# Shaping a nanobody to fit a helix-turn-helix protein

A glycine, the one amino acid without a side chain, sits in a helix of the target site, near a mix of charged and hydrophobic residues. The target is a helix-turn-helix type 11 domain-containing protein from the Parcubacteria group, possibly a single domain of it, and the binder is a nanobody. Every structure and outcome here comes from a model, and none has been checked by experiment.

Target: MGICGFVLDQTVQKQDNKQKILDLLQGKGELSNSDIRAVLAVSRRSAVNYTTELEKEGKIEQVGDIGRGVVYRPQK

Starting nanobody: QVQLVESGGGLVQAGGSLRLSCAASGSLENVATNGWYRQAPGKQRELVAAIFKGGTLTYADSVKGRFTLSRDNAKNTVYLQMNSLKPEDTAVYYCNVLADGLYWGQGTQVTVSS

The predicted pose of the binder on its target:
Amino acid sequence: MGICGFVLDQTVQKQDNKQKILDLLQGKGELSNSDIRAVLAVSRRSAVNYTTELEKEGKIEQVGDIGRGVVYRPQK
Amino acid sequence: QVQLVESGGGLVQAGGSLRLSCAASGSLENVATNGWYRQAPGKQRELVAAIFKGGTLTYADSVKGRFTLSRDNAKNTVYLQMNSLKPEDTAVYYCNVLADGLYWGQGTQVTVSS
């Protein structure tokens, strides 16, 4: 009874959630962290982890404005 | 300005069916996603089913094959058909729309008894 299946399941869930963020960006064009948290029903820390990984992969970009609210957009 | 009105919750025996409705009042434009979430006592809210712009559907693994999400565009209404209900499906079910803003319904209780 190994833990290999458990580890693979968590990896699949992470990849599924990252793909959902990309799918949402197709529909909305930009997302805030709170949009991601609400739609995916995930914690702030998880949402930050997902967006950080997607930025590192070159798939999204963070757009910061003066004042509040960092948003994410697709990167080409 | 959008208000979401949920209906269709209630008490049902295991193996039974319920149909939830979420009707949007007001003008809905640029809808990115519309879906259902649930929260059981002592647990975090989870995504149950959602439809994304372009028609892509997603379901939680625990409900695949039992729940069906559909939309009536003429009525601005999303339906969740829940079949083969289990006690583990007992929760408050919330409708959600992400469009120009983020909108939530008030929640409807679903209770599945054995």
């Amino acid at each position: 009874m190994g833990i290999c299946g458990f580890v693979l399941d968590q990896t699949v869930q992470k990849q599924d959630n990252k793909q959902k963020i990309l799918d949402l960006l197709q529909g909305k064009g930009e997302l805030s962290n709170s949009d991601i948290r609400a739609v995916l029903a995930v914690s702030r820390r998880s949402a930050v982890n997902y967006t950080t990984e997607l930025e590192k992969e070159g798939k999204i970009e963070q757009v910061g404005d003066i004042g509040r609210g960092v948003v994410y957009r697709p990167q080409k | 300005q959008v208000q979401l009105v949920e209906s269709g919750g209630g008490l049902v025996q295991a193996g039974g069916s319920l149909r939830l409705s979420c009707a949007a009042s007001g003008s809905l434009e640029n809808v990115a996603t519309n879906g259902w979430y649930r929260q059981a006592p002592g647990k975090q809210r989870e995504l149950v089913a959602a439809i994304f712009k372009g028609g892509t559907l997603t379901y939680a693994d625990s409900v695949k094959g039992r729940f069906t999400l559909s939309r009536d565009n003429a009525k601005n209404t999303v339906y969740l058909q829940m079949n083969s209900l289990k006690p583990e499906d007992t929760a408050v079910y919330y409708c959600n729309v992400l469009a120009d803003g983020l909108y939530w319904g008030q929640g409807t209780q679903v209770t599945v008894s054995s």

Residues are numbered sequentially along each chain, without an antibody numbering scheme. In the starting model, the nanobody's CDR1 meets the target's Leu24, Gly27, Lys28 and Val39, while CDR2 lies along Lys20, Asp23, Leu24 and Gly27. CDR3 and the framework cover Lys28 and the surface from Asp35 to Ala41. Each step mutates the running best and is compared with it.

## Step 1: Glutamate in place of Thr33

Glutamate at this CDR1 position comes out behind in the prediction. Threonine rests against the target's Leu24 and Val39, whereas the variant cannot be placed reliably. A charge probably suits these hydrophobic neighbors poorly.

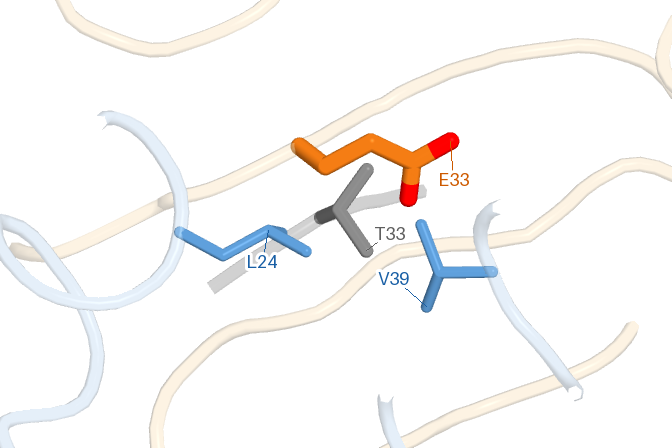
Glutamate (orange) in place of Thr33 (gray), with the target's Leu24 and Val39 (blue). These views use one predicted model apiece and draw its polar contacts as dashes; only those that persist from model to model count as bonds in the text.

## Step 2: Glutamate in place of Phe52

This CDR2 mutation is predicted to impair binding. The ring lies against the target's Lys20, Asp23 and Leu24, and without it the binding geometry is uncertain. Glutamate could pair with the lysine, but it likely sacrifices hydrophobic contact and brings like charge near the aspartate.

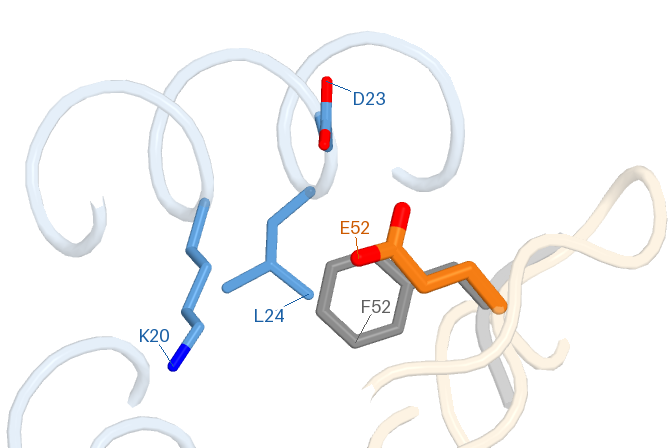
Glutamate in place of Phe52, overlaid on the earlier pose, with target Lys20, Asp23 and Leu24.

## Step 3: Tyrosine in place of Lys53, methionine in place of Leu98, isoleucine in place of Leu102

Together these mutations rank worse. Originally, Lys53 in CDR2 contacts the target's Gly27, while in CDR3 Leu98 meets Lys28, Asp35 and Val39, and Leu102 meets Ala38. The variant has no dependable pose, and no single mutation can be blamed.

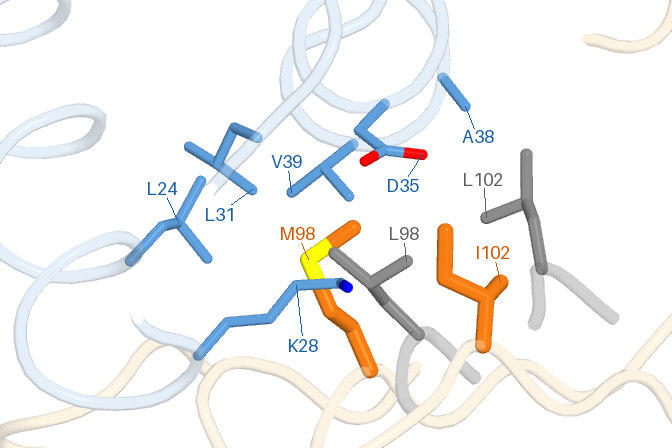
Methionine in place of Leu98 and isoleucine in place of Leu102, with target Leu24, Lys28, Leu31, Asp35, Ala38 and Val39.

## Step 4: Isoleucine in place of Asn96, tryptophan in place of Ala99, methionine in place of Leu102

With these three CDR3 mutations, predicted binding is reduced. Asn96 and Ala99 only graze the target's Val39 and Lys28, respectively, and Leu102 rests on Ala38. The added hydrophobic bulk may not fit, but the pose is too uncertain to tell.

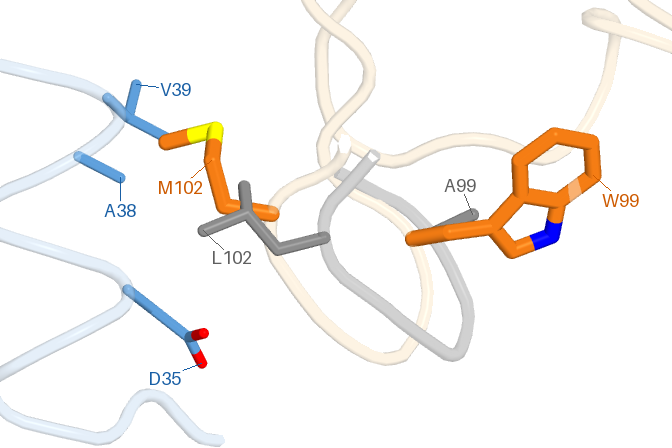
Methionine in place of Leu102 and tryptophan in place of Ala99, overlaid on the earlier pose, with target Asp35, Ala38 and Val39.

## Step 5: Tyrosine in place of Leu102

Tyrosine here is expected to reduce affinity. Leucine offers a compact hydrophobic partner for the target's Ala38, and the model finds no convincing arrangement with the larger ring. Shape may matter more here than surface area.

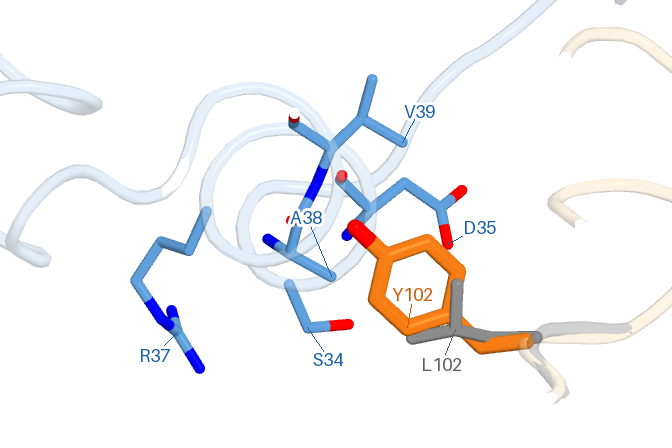
Tyrosine in place of Leu102, overlaid on the earlier pose, with target Ser34, Asp35, Arg37, Ala38 and Val39.

## Step 6: Serine in place of Gly54

Serine in this CDR2 position ranks far better and joins the running best. Glycine makes no consistent target contact, and serine just brushes the target's Asp23 and Gln26. Such light contact does not explain so large a gain, though serine may steady the loop.

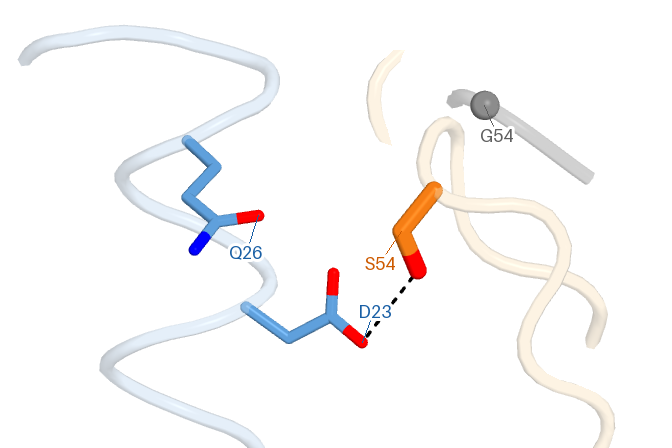
Serine in place of Gly54, with target Asp23 and Gln26.

## Step 7: Leucine in place of Thr33, leucine in place of Phe52, arginine in place of Ser54

This combination comes out far behind in the prediction. Leu33 keeps the contacts with the target's Leu24 and Val39, and Arg54 hydrogen-bonds to Gln26, but Leu52 no longer reaches Lys20. In CDR3, Leu98 loses the target's Asp35 and Val39, and Leu102 loses Ala38. One new hydrogen bond apparently cannot offset this wider loosening.

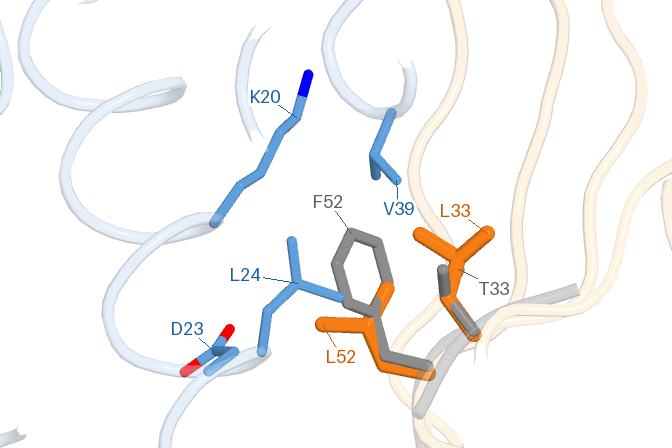
Leucine in place of both Phe52 and Thr33, with target Lys20, Asp23, Leu24 and Val39.

## Step 8: Glutamate in place of Thr33

In the design carrying Ser54, this mutation is predicted to impair binding greatly. Glutamate still lies against the target's Leu24 and Val39, but the nanobody's Tyr37, Leu98 and Leu102 lose Ala41, Asp35 and Ala38, respectively. Accommodating a longer, charged side chain may shift the whole interface.

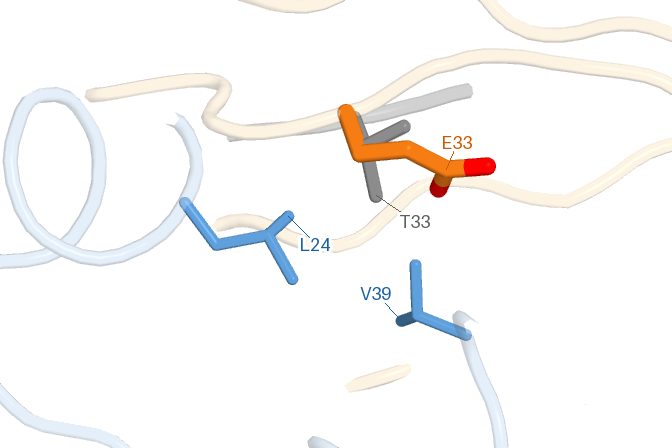
Glutamate in place of Thr33, with target Leu24 and Val39.

## Step 9: Phenylalanine in place of Leu98, proline in place of Ala99, tyrosine in place of Asp100

Predicted binding is sharply reduced by this CDR3 rewrite. In the running best, Leu98 contacts the target's Lys28, Asp35 and Val39, the Ala99 backbone hydrogen-bonds to Lys28, and Asp100 grazes that lysine. No reliable pose remains, perhaps because two aromatic rings and a rigid proline distort the loop.

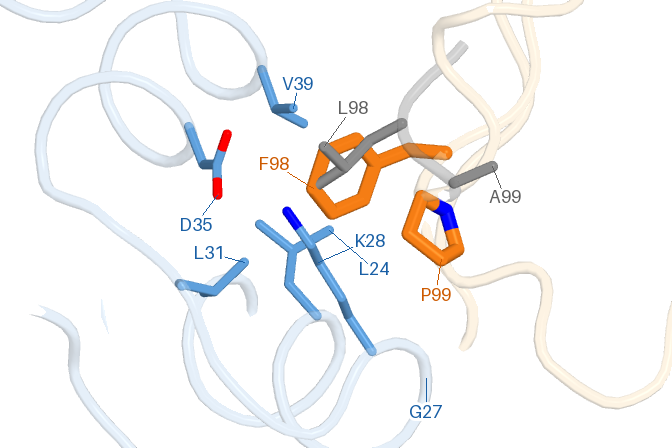
Phenylalanine in place of Leu98 and proline in place of Ala99, with target Leu24, Gly27, Lys28, Leu31, Asp35 and Val39.

## Step 10: Phenylalanine in place of Lys53

Phenylalanine is expected to enhance affinity and is carried forward. Lysine contacts only the target's Gly27, while the ring covers Gln26 and Gly27, plausibly using the flat patch that glycine leaves open. The backbones of nanobody residues 53 and 54 now hydrogen-bond to the target's Asp23. Nearby, the nanobody's Phe52 gains Val39, and its Ala32 trades Lys28 for Leu24.

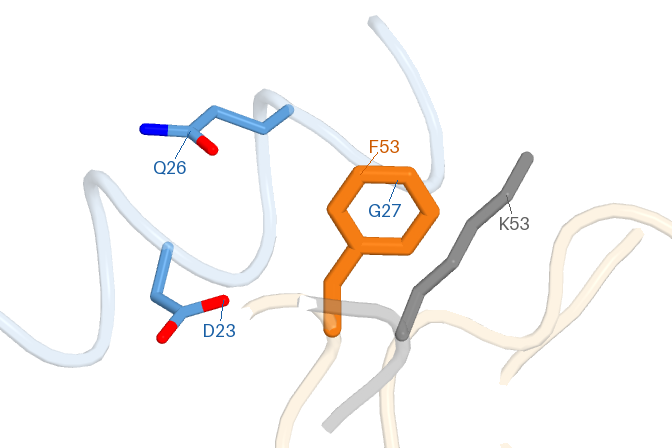
Phenylalanine in place of Lys53, with target Asp23, Gln26 and Gly27.

## Step 11: Serine in place of Phe53

Serine at position 53 ranks far worse. It hardly reaches the target's Gln26 and Gly27, both backbone hydrogen bonds to Asp23 vanish, and the nanobody's Ala32 and Phe52 revert to their earlier contacts. This suggests that the ring also positions the loop.

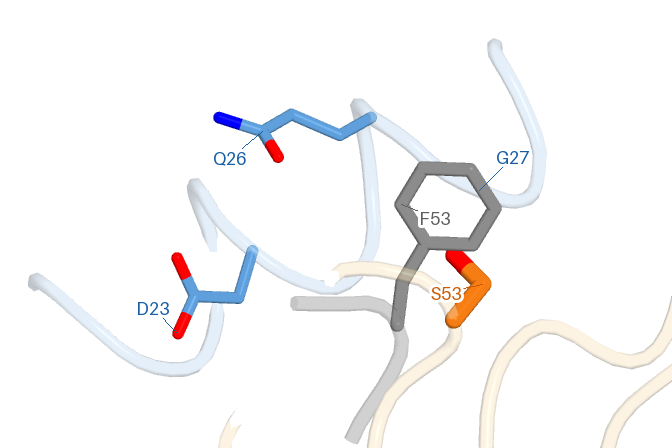
Serine in place of Phe53, with target Asp23, Gln26 and Gly27.

## Step 12: Arginine in place of Ser54

Arginine alone is predicted to impair binding severely. Ser54 by now hydrogen-bonds to the target's Asp23 through both backbone and hydroxyl, whereas arginine merely skims Gln26. The nanobody's Phe52 and Phe53 also lose their hold on Asp23. Despite its complementary charge, arginine seems too long for this close fit.

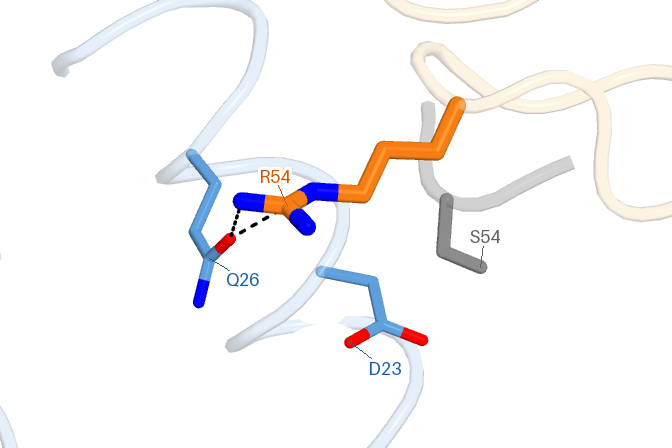
Arginine in place of Ser54, with target Asp23 and Gln26.

## Step 13: Methionine in place of Ala32

This CDR1 mutation comes out far behind in the prediction. Alanine nestles against the target's Leu24 and Gly27, and with methionine the model cannot settle on a placement. There is probably little room for a longer side chain.

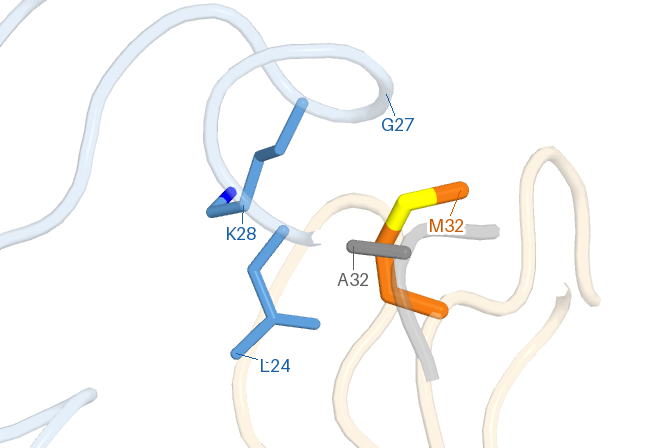
Methionine in place of Ala32, with target Leu24, Gly27 and Lys28.

## Step 14: Phenylalanine in place of Asn30, leucine in place of Phe53, aspartate in place of Thr58

The three mutations together rank much worse. Beforehand, Asn30 in CDR1 grazes the target's Gly27, Phe53 engages Asp23, Gln26 and Gly27, and Thr58 in CDR2 rests against Lys20. The new pose is unreliable, and although losing the ring at 53 may contribute, this step cannot isolate it.

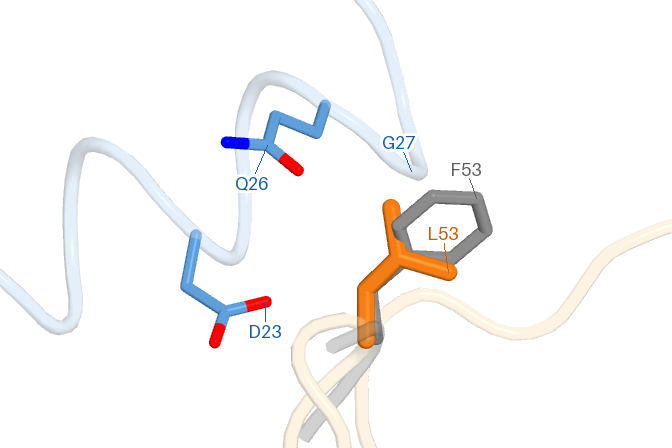
Leucine in place of Phe53, overlaid on the earlier pose, with target Asp23, Gln26 and Gly27.

## Step 15: Threonine in place of Ser54

With threonine, predicted binding is greatly reduced. It touches the target's Asp23 but makes neither of serine's hydrogen bonds. The nanobody's Phe53 also loses its bond to Asp23, and Phe52 loses Val39. One extra methyl group is apparently enough to upset the geometry.

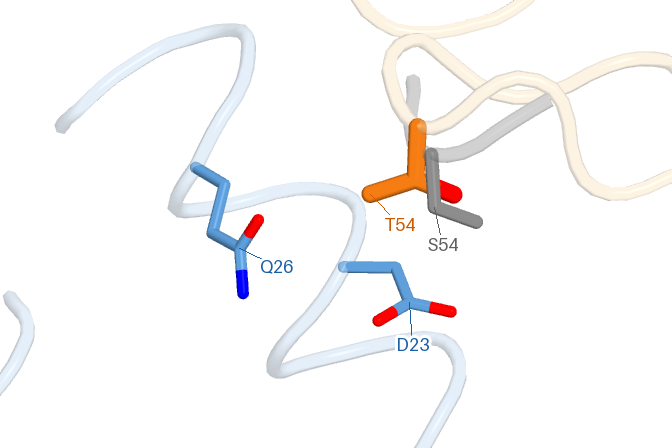
Threonine in place of Ser54, with target Asp23 and Gln26.

## Step 16: Serine in place of Thr33, isoleucine in place of Leu57, lysine in place of Asp100

This set is predicted to improve binding, and all three mutations enter the running best. Ser33 touches the target's Leu24 and Val39 more lightly than threonine, and CDR2 position 57 makes no lasting contact either way. Lys100 hydrogen-bonds to the target's Lys28 through its backbone, where aspartate only grazed it. The nanobody's Phe52 gains Leu40, while Phe53 takes over its packing against Asp23. The credit cannot be divided among the mutations.

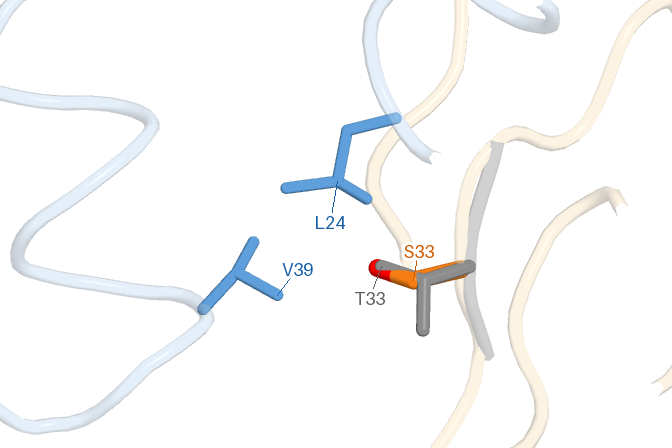
Serine in place of Thr33, with target Leu24 and Val39.

## Step 17: Proline in place of Ser33

Proline is expected to reduce affinity substantially. Serine's contact with the target's Leu24 and Val39 is light, yet the variant has no trustworthy pose. Proline's constrained backbone and missing amide hydrogen may disturb CDR1.

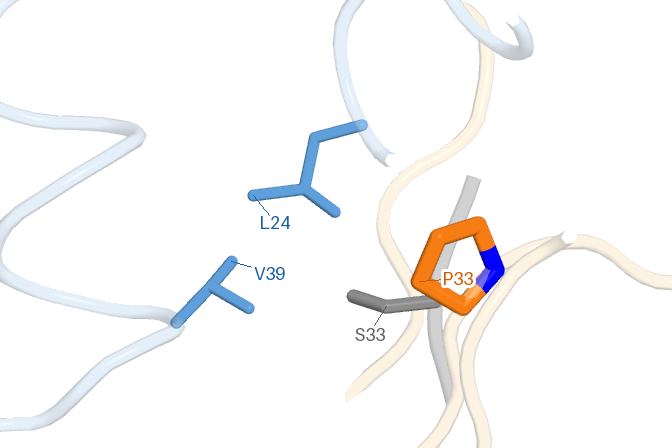
Proline in place of Ser33, with target Leu24 and Val39.

## The resulting design

The best design is that of step 16, carrying Ser33, Phe53, Ser54, Ile57 and Lys100. It ranks far better than the start, and its interface is predicted with confidence.

Final nanobody: QVQLVESGGGLVQAGGSLRLSCAASGSLENVASNGWYRQAPGKQRELVAAIFFSGTITYADSVKGRFTLSRDNAKNTVYLQMNSLKPEDTAVYYCNVLAKGLYWGQGTQVTVSS

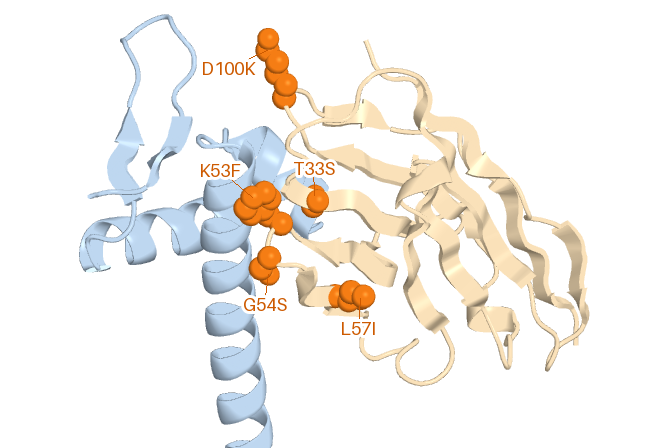
The final complex, with the target pale blue, the nanobody pale orange and the side chains that differ from the start as orange spheres.

## What this target wants

The predictions favor two aromatic rings and a serine in CDR2. Phe52 spans the target's Lys20, Leu24, Val39 and Leu40, Phe53 covers Gln26 and Gly27, and Ser54 joins the Phe53 backbone in hydrogen-bonding to Asp23. In CDR1, they favor small residues at 32 and 33, beside the target's Leu24.

Across the interface, the best model retains Leu98 against the target's Lys28, Asp35 and Val39, and Leu102 against Ala38. Two framework residues, never varied, complete this side: Trp104 meets Ala38, and Tyr37 contacts Val39 and Ala41 while hydrogen-bonding to the Val39 backbone.

The predictions argue against glutamate at nanobody positions 33 or 52, proline at 33, methionine at 32 and tyrosine at 102. They also disfavor shrinking Phe53 to serine or enlarging Ser54, even to threonine.